A nanobody against a helical face of Cmr5

The surface covered by this nanobody is formed mostly by helices, with a short loop at one edge. It is largely polar, with glutamines and charged side chains interspersed among a few hydrophobic ones. It belongs to Cmr5, a CRISPR type III-B/RAMP module-associated protein from Paenibacillus aquistagni. All structures and binding effects described here are computed estimates, which only experiment could confirm.

Target sequence: MKSIDHHYAKVAYQCVMQQSEATGSEAESYGRLCHKFPSMVMLNGLRLTATYFYSNHKEDPAYLRYLEDMGQALNFAEWNNIPDAEYRHLSRNALQASIWFKRYAEAILHVNAEQISLYKEGAQK

Starting nanobody sequence: QVQLQESGGGLVQAGGSLRLSCAASGSTIKGSRTTWYRQAPGKQREWVATMSKKGTALYASSVEGRFTLSRDNAKNTVYLQMNSLKPEDTAVYYCNLLTDDGQYWGQGTQVTVSS

Here is the predicted structure of the unmutated complex.
Amino acid sequence: MKSIDHHYAKVAYQCVMQQSEATGSEAESYGRLCHKFPSMVMLNGLRLTATYFYSNHKEDPAYLRYLEDMGQALNFAEWNNIPDAEYRHLSRNALQASIWFKRYAEAILHVNAEQISLYKEGAQK
Amino acid sequence: QVQLQESGGGLVQAGGSLRLSCAASGSTIKGSRTTWYRQAPGKQREWVATMSKKGTALYASSVEGRFTLSRDNAKNTVYLQMNSLKPEDTAVYYCNLLTDDGQYWGQGTQVTVSS
């Protein structure tokens, strides 16, 4: 067993369980970001993704809650100022940790593309 | 306009206890997430504990069982009770408040644990 994966799984579980105590709309927002983050890092890299999340917290505080929770998993807090020397290390570890957040968003918060589509169909009416 | 004041740091012998306080003004602790971080010299800032909006606490594995978060809404203050302190707990401890409008940091309080 990879000890770092065990750590990421434990932290992600605790963080996502804490979000299950939020209102349905707050939990849904957080769960959507759990799905978005790994895809955005894969496509745009960690620095641009973190900057985007950090910049959008005024529109939806779930962006900063997610970054803070990822920081708990990675033992890192300075998302708006990622050091160049640590960038590759953080990028790989962030991707590894984010998979556990995505898995728990599905399992605990029940947030996935199918559920999101069902809710949006209802709201459009 | 939001301000955080940490207090309660100091010098203590290993095995001792300290209670840190994070008092907020300009925003309500009850409706916010409060997080303690710490930073030892030459090291990156690390997460210690988080109090959710609803009052549920999470702890880093290095402090679980020894540290306890509590909240006093009337005093608008979050407390970190630190028991069974070890030299590796020596650090500057920072309080962070995450509100709907953004995050805020205190200036930190020094904790020094002598052997």

Residues are numbered sequentially along each chain, without an antibody numbering scheme. In the starting model, the binder's CDR2 lies against target Q14, Q18 and E21, its CDR1 meets target E68 and D69, and its CDR3 rests on target L64 and R65. Each variant is made from the best design so far and compared with it.

1. With the edits L58I in CDR2 and Q103E in CDR3, the variant ranks higher than the starting design. I58 packs against target Q14 and Q18 as the leucine did, and E103 keeps the glutamine's contact with target L64. The new carboxylate lies near target E68, and binder D100 now lies near target E26, both nominally repulsive pairings. The contacts therefore do not explain the gain, and neither edit can be credited alone. Both are carried forward.

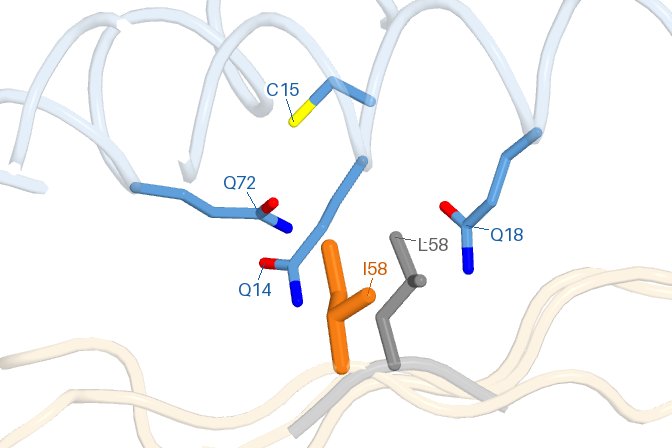
The L58I edit beside target Q14, C15, Q18 and Q72, with the old side chain in gray, the new one in orange and the target's residues in blue. These views use one predicted model apiece and draw its polar contacts as dashes; the description keeps to bonds found in a majority of the models.

2. The CDR1 edit R33K makes predicted affinity fall sharply. Binder R33 forms salt bridges with target E68 and D69, whereas the lysine variant cannot be placed on the target with confidence. Lysine preserves the charge but is shorter and lacks the flat guanidinium group that donates hydrogen bonds in several directions. This acidic patch probably needs that geometry as well as a positive charge, and arginine stays.

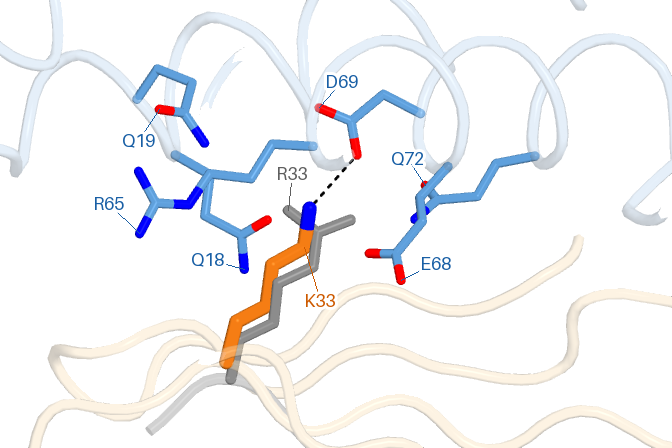
The R33K edit among target R65, E68, D69 and Q72.

3. T56S, in CDR2, increases predicted affinity by a large margin. Serine makes the same hydrogen bonds as threonine, one through the backbone to target Q18 and one to target E21. The differences lie elsewhere: binder I58 gains packing on target C15, R33 gains packing on target R65, and K53 is no longer close to the like charge of R65, although binder D100 loses a salt bridge to that residue. Removing a methyl group while keeping the hydroxyl may let the loop settle more snugly. S56 joins the best design so far.

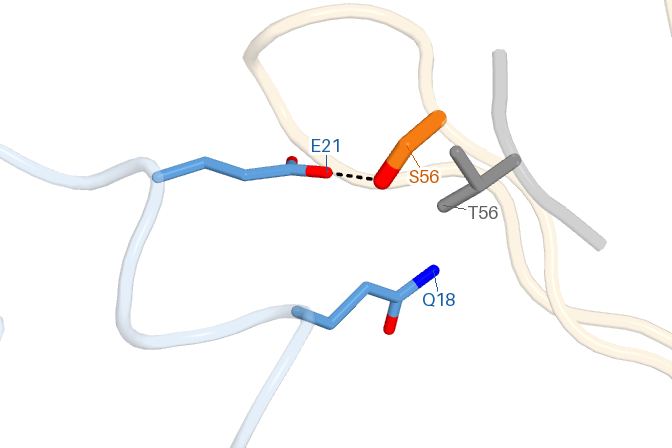
The T56S edit beside target Q18 and E21.

4. Pairing R33K with the CDR2 edit S52T gives a variant that ranks far lower. In the best design so far, binder R33 packs on target R65 and pairs with E68 and D69, while binder S52 lies against target Q18 and hydrogen-bonds to E21. No reliable arrangement emerges for the variant. Since R33K has already done badly alone, this result says little about threonine at 52. Neither edit is kept.

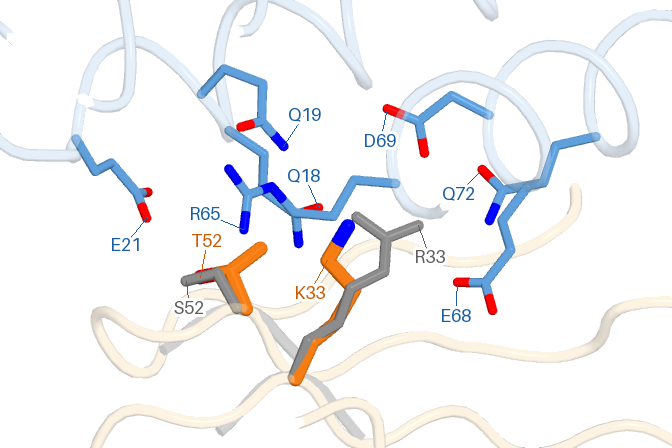
The R33K and S52T edits, overlaid on the earlier design's pose, near target Q18, E21, R65, E68 and D69.

5. S52Y together with the CDR3 edit L98Y is far inferior by the score. The edits replace the small serine at target Q18 and E21, and the leucine that rests on target P61, L64 and R65. The modelled complex is too uncertain to show where either ring goes. Both sites may be short of room, but their effects cannot be separated, and the pair is dropped.

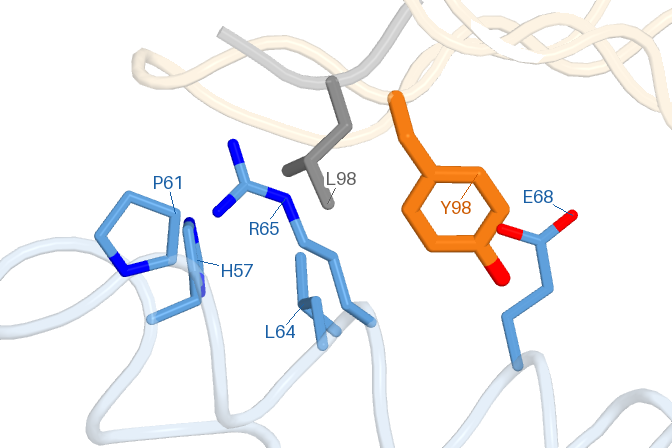
The L98Y edit among target H57, P61, L64, R65 and E68.

6. When S52T is the only edit, predicted affinity decreases steeply. Threonine could in principle supply the serine's hydrogen bond to target E21, yet the variant has no dependable binding mode. Its extra methyl group may crowd target Q18 or turn the hydroxyl away from its partner. The binder keeps S52.

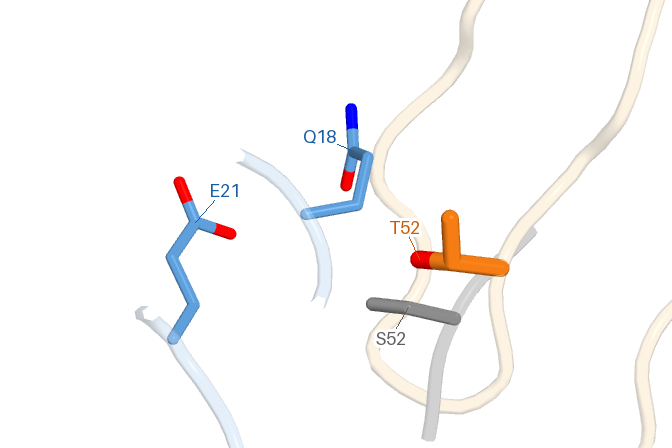
The S52T edit beside target Q18 and E21.

7. The variant carrying I58Y ranks much lower. Binder I58 fits against target Q14, C15 and Q18, roughly a turn of helix, and with tyrosine the position of the nanobody becomes uncertain. A long, rigid ring plausibly cannot occupy the space that suits a compact aliphatic group. Isoleucine remains.

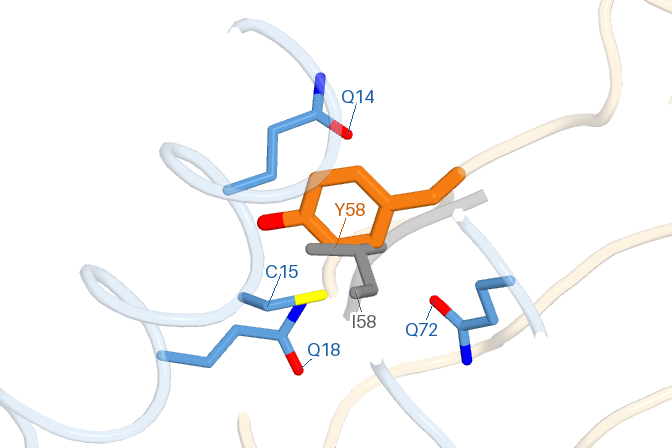
The I58Y edit among target Q14, C15, Q18 and Q72.

8. R33Q and the CDR2 edit K54R together bring a large fall in predicted affinity. Glutamine removes the charge that binder R33 offers to target E68 and D69, while arginine enlarges a side chain that packs on target E21. The variant's contacts cannot be read with confidence. Loss of the salt bridges is a reasonable suspect, but K54R is not tested separately, and both edits are set aside.

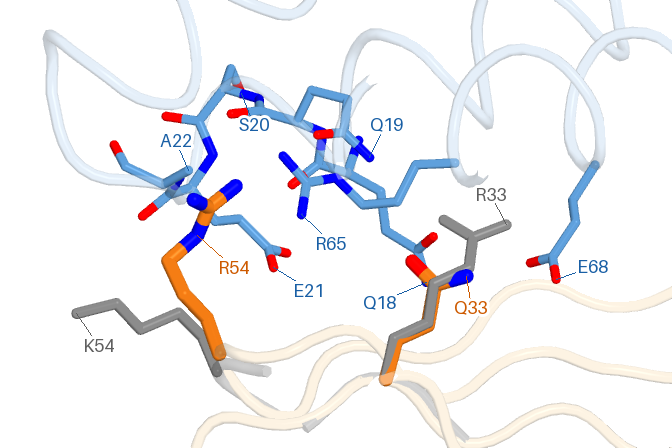
The R33Q and K54R edits, overlaid on the earlier design's pose, near target Q18, E21, R65 and E68.

9. A variant with I58T and L98P is markedly inferior by the score. Threonine offers a smaller, more polar surface than isoleucine to target Q14, C15 and Q18. Proline shortens the side chain facing target P61, L64 and R65 and constrains the CDR3 backbone. Either change could account for the lack of a well-defined complex, and neither is carried forward.

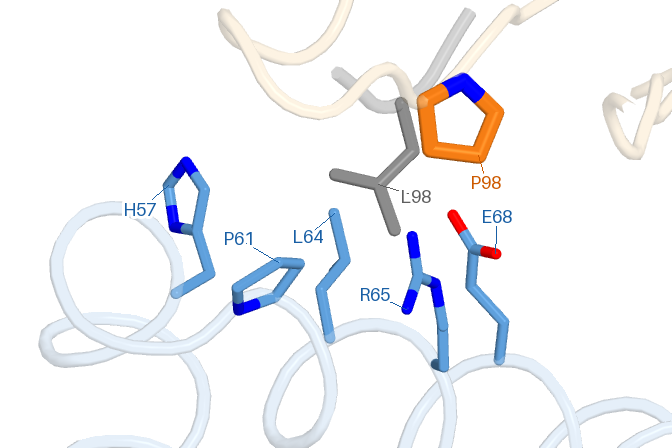
The L98P edit among target H57, P61, L64, R65 and E68.

10. Predicted affinity falls a long way with R33K and I58N. The binder gives up its arginine at target E68 and D69, and a polar amide replaces its hydrocarbon contact with target Q14, C15 and Q18. The resulting placement is unreliable. R33K may be enough to explain this, so the cost of asparagine remains unknown. The best design so far is unchanged.

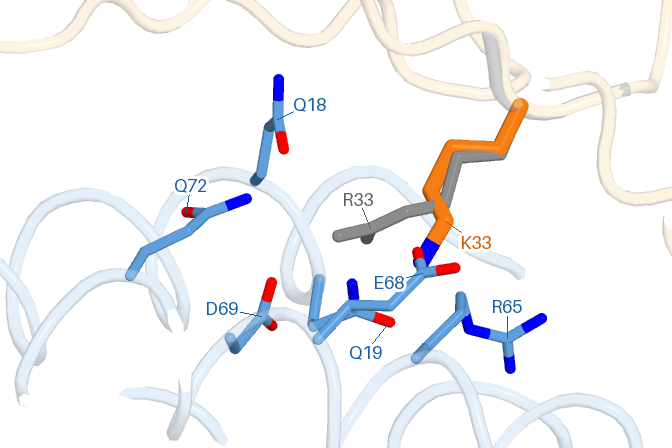
The R33K edit, overlaid on the earlier design's pose, among target R65, E68, D69 and Q72.

11. With E103S in CDR3, predicted affinity rises. In the best design so far, binder E103 hydrogen-bonds to target Y54 and packs on L64, but sits near the negative charge of target E68. Serine gives up the first two contacts and hydrogen-bonds to E68, which suggests that exchanging repulsion for a hydrogen bond is worth the loss. The framework also gains contacts: binder E46 packs on target N75, and W47 packs on target V11 and makes a backbone hydrogen bond to N75. Binder R33 loses its packing on target R65 and its salt bridge to E68, but still pairs with D69. S103 is carried forward.

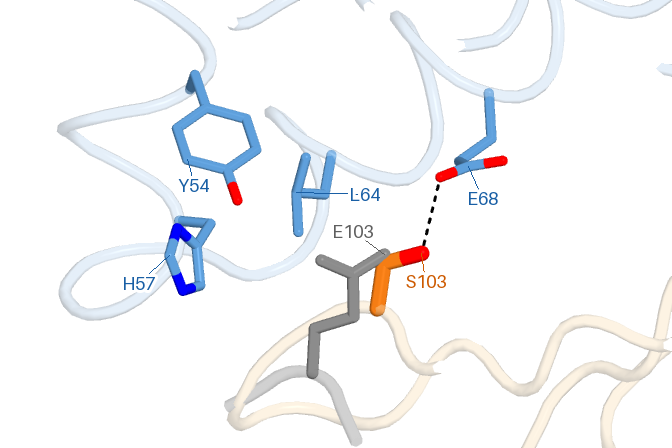
The E103S edit among target Y54, H57, L64 and E68.

12. R33K and S52T, now combined in the design containing S103, rank far lower. Here binder R33 hydrogen-bonds to the backbone of target R65 and forms a salt bridge with D69, while S52 still meets target Q18 and E21. The variant finds no convincing orientation, in keeping with the earlier results for each edit alone. Both original residues stay.

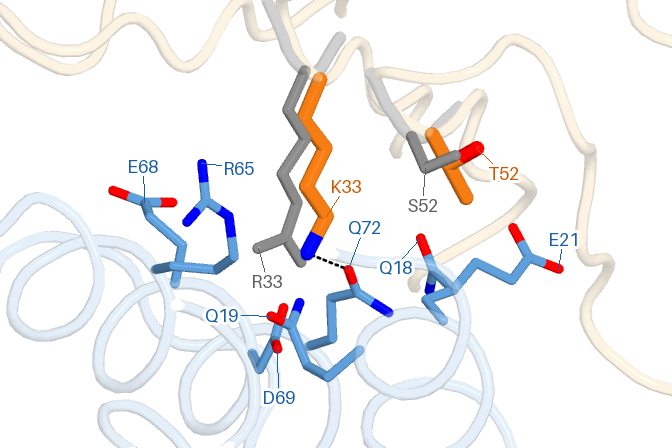
The R33K and S52T edits near target Q18, E21, R65, E68 and D69.

13. Making S56D and I58L together causes a large decrease in predicted affinity. Binder S56 hydrogen-bonds to target Q18 and E21, next to the packing of I58 on Q14, C15 and Q18, and the variant cannot be positioned reliably. Aspartate would bring a negative charge up to E21. It is the likelier cause, since leucine at 58 was compatible with the starting interface, but the edits are not separated and both are dropped.

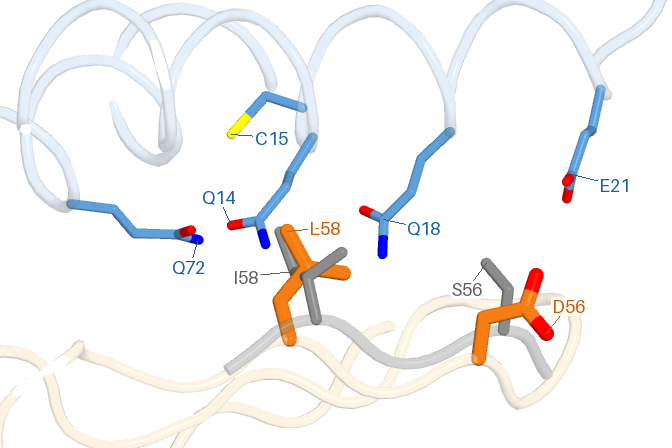
The I58L and S56D edits beside target Q14, C15, Q18 and E21.

14. The CDR2 edit A57S leaves predicted affinity essentially unchanged. Alanine and serine alike only graze target Q18, so the added hydroxyl appears to have little to do at the interface. A salt bridge between binder K53 and target E26 disappears without an evident net cost. The best design so far retains A57.

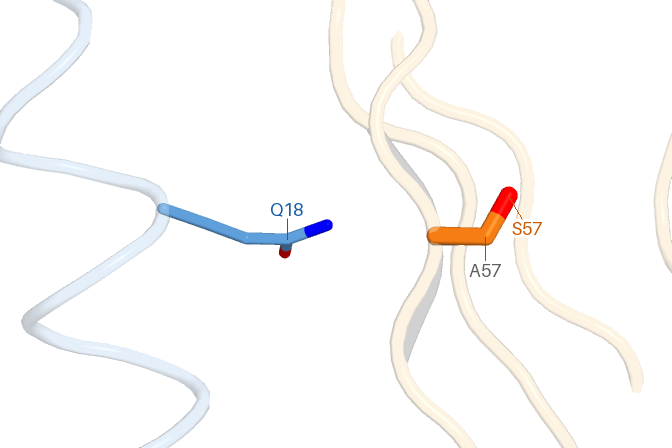
The A57S edit beside target Q18.

15. With S56H, the variant is inferior by the score, and by a wide margin. The serine's hydrogen bonds to target Q18 and E21 give way to an uncertain model of the complex. Histidine can form hydrogen bonds too, but its ring is probably too large for a site where even threonine does worse than serine. S56 stays.

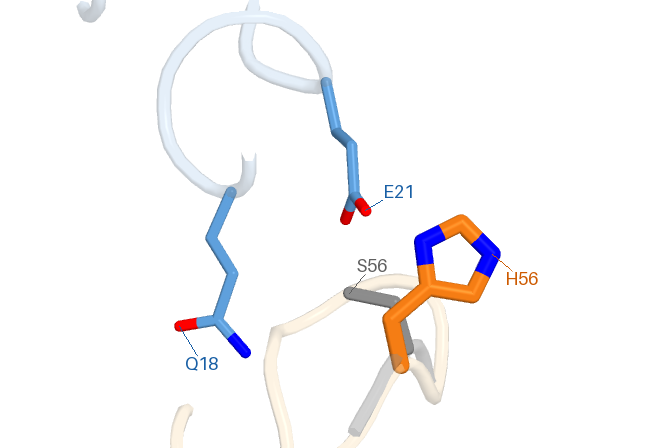
The S56H edit beside target Q18 and E21.

16. The neighboring edits A57P and I58G lower the ranking greatly. Alanine contributes only a glancing contact with target Q18, but proline restricts the backbone, and glycine removes the entire side chain that packs on target Q14, C15 and Q18. No trustworthy complex is obtained. Altered CDR2 shape and lost packing are both possible causes, and neither edit is kept.

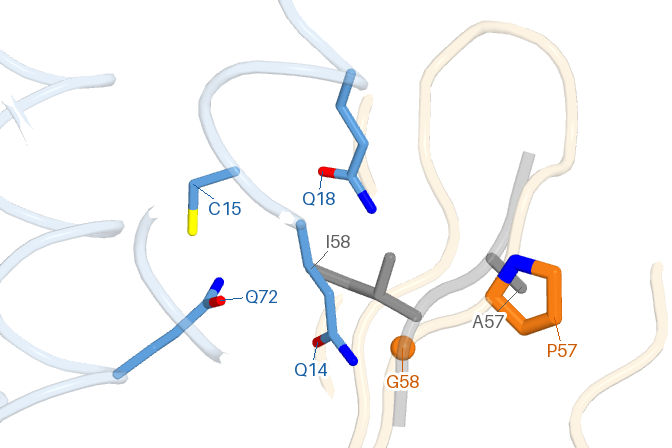
The I58G and A57P edits near target Q14, C15, Q18 and Q72.

17. For L98W, predicted affinity falls substantially. Binder L98 packs on target L64, R65 and E68, whereas tryptophan keeps only L64 and R65. More distant contacts go as well: binder W47 leaves target V11, I58 leaves C15, and Y59 loses its backbone hydrogen bond to Q14. The bulky ring seems to shift the nanobody, loosening its hold on the neighboring helix. Leucine is retained.

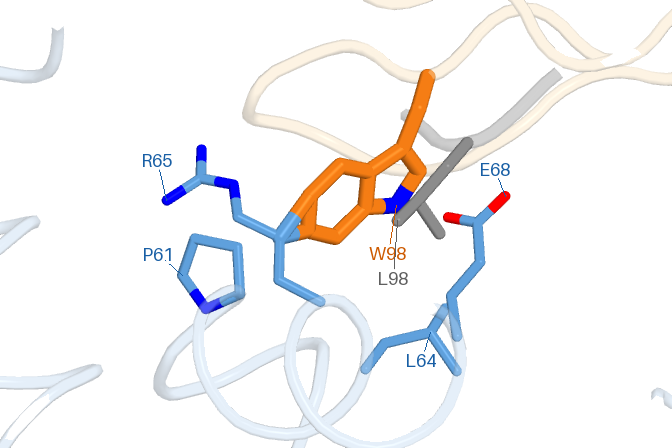
The L98W edit among target P61, L64, R65 and E68.

18. S52T alone, this time alongside S103, ranks much lower. Binder S52 still packs on target Q18 and hydrogen-bonds to E21, and the threonine variant again lacks a credible binding mode. The repeat supports the inference that this site has little room for a branched side chain. Serine stays.

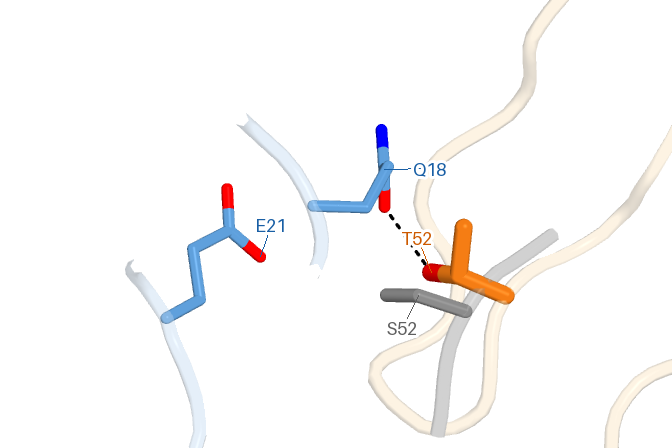
The S52T edit beside target Q18 and E21.

19. The edit S103F decreases predicted affinity considerably. Phenylalanine packs on target L64 and E68 but cannot make the serine's hydrogen bond to E68. Binder R33 and Y37 take up polar contacts with E68, and binder R45 forms a salt bridge with target E78. Against these gains, binder E46 loses target N75, W47 loses V11 and S61 loses its hydrogen bond to K10. The ring appears to favor a shifted fit that sacrifices these framework contacts, and S103 is kept.

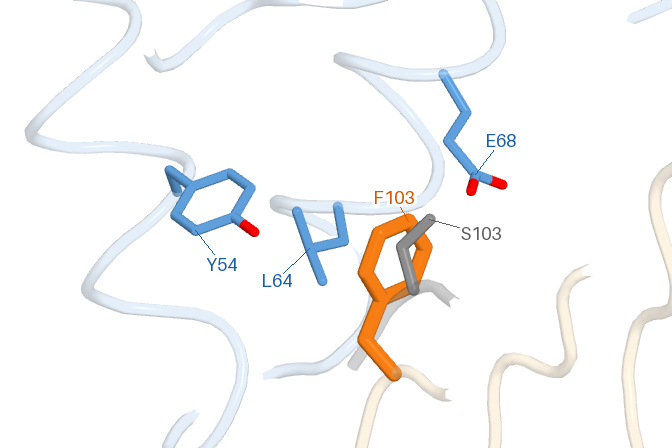
The S103F edit among target Y54, L64 and E68.

The best design overall is variant 11. It differs from the start by T56S, L58I and Q103S, the last reached by way of glutamate. It ranks far higher than the starting nanobody, and its interface is predicted with confidence.

Final nanobody sequence: QVQLQESGGGLVQAGGSLRLSCAASGSTIKGSRTTWYRQAPGKQREWVATMSKKGSAIYASSVEGRFTLSRDNAKNTVYLQMNSLKPEDTAVYYCNLLTDDGSYWGQGTQVTVSS

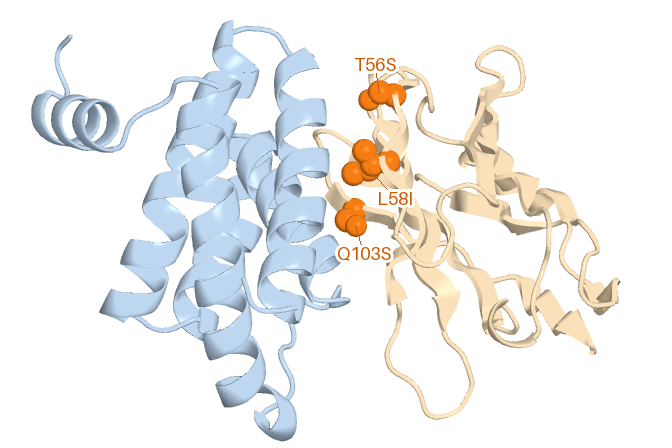
The whole final complex, with the target in pale blue, the binder in pale orange and the side chains that differ from the start as orange spheres.

On this face of Cmr5, the predictions favor small polar side chains and compact aliphatic packing around one well-placed arginine. Binder position 33 favors that arginine, which pairs with target D69 and hydrogen-bonds to the backbone of R65. Positions 52 and 56 favor serine against target Q18 and E21, and position 103 favors serine as a partner for target E68. Isoleucine at 58 suits target Q14, C15 and Q18, although its advantage over leucine is not isolated, and leucine at 98 suits target L64, R65 and E68. Framework contacts with target K10, V11 and N75, notably those of binder W47, appear worth preserving, while position 57 accepts alanine or serine about equally. The changes to avoid, by these predictions, are lysine at 33, threonine at 52 or 56, rings at 56, 58, 98 or 103, and probably a negative charge facing target E21 or E68.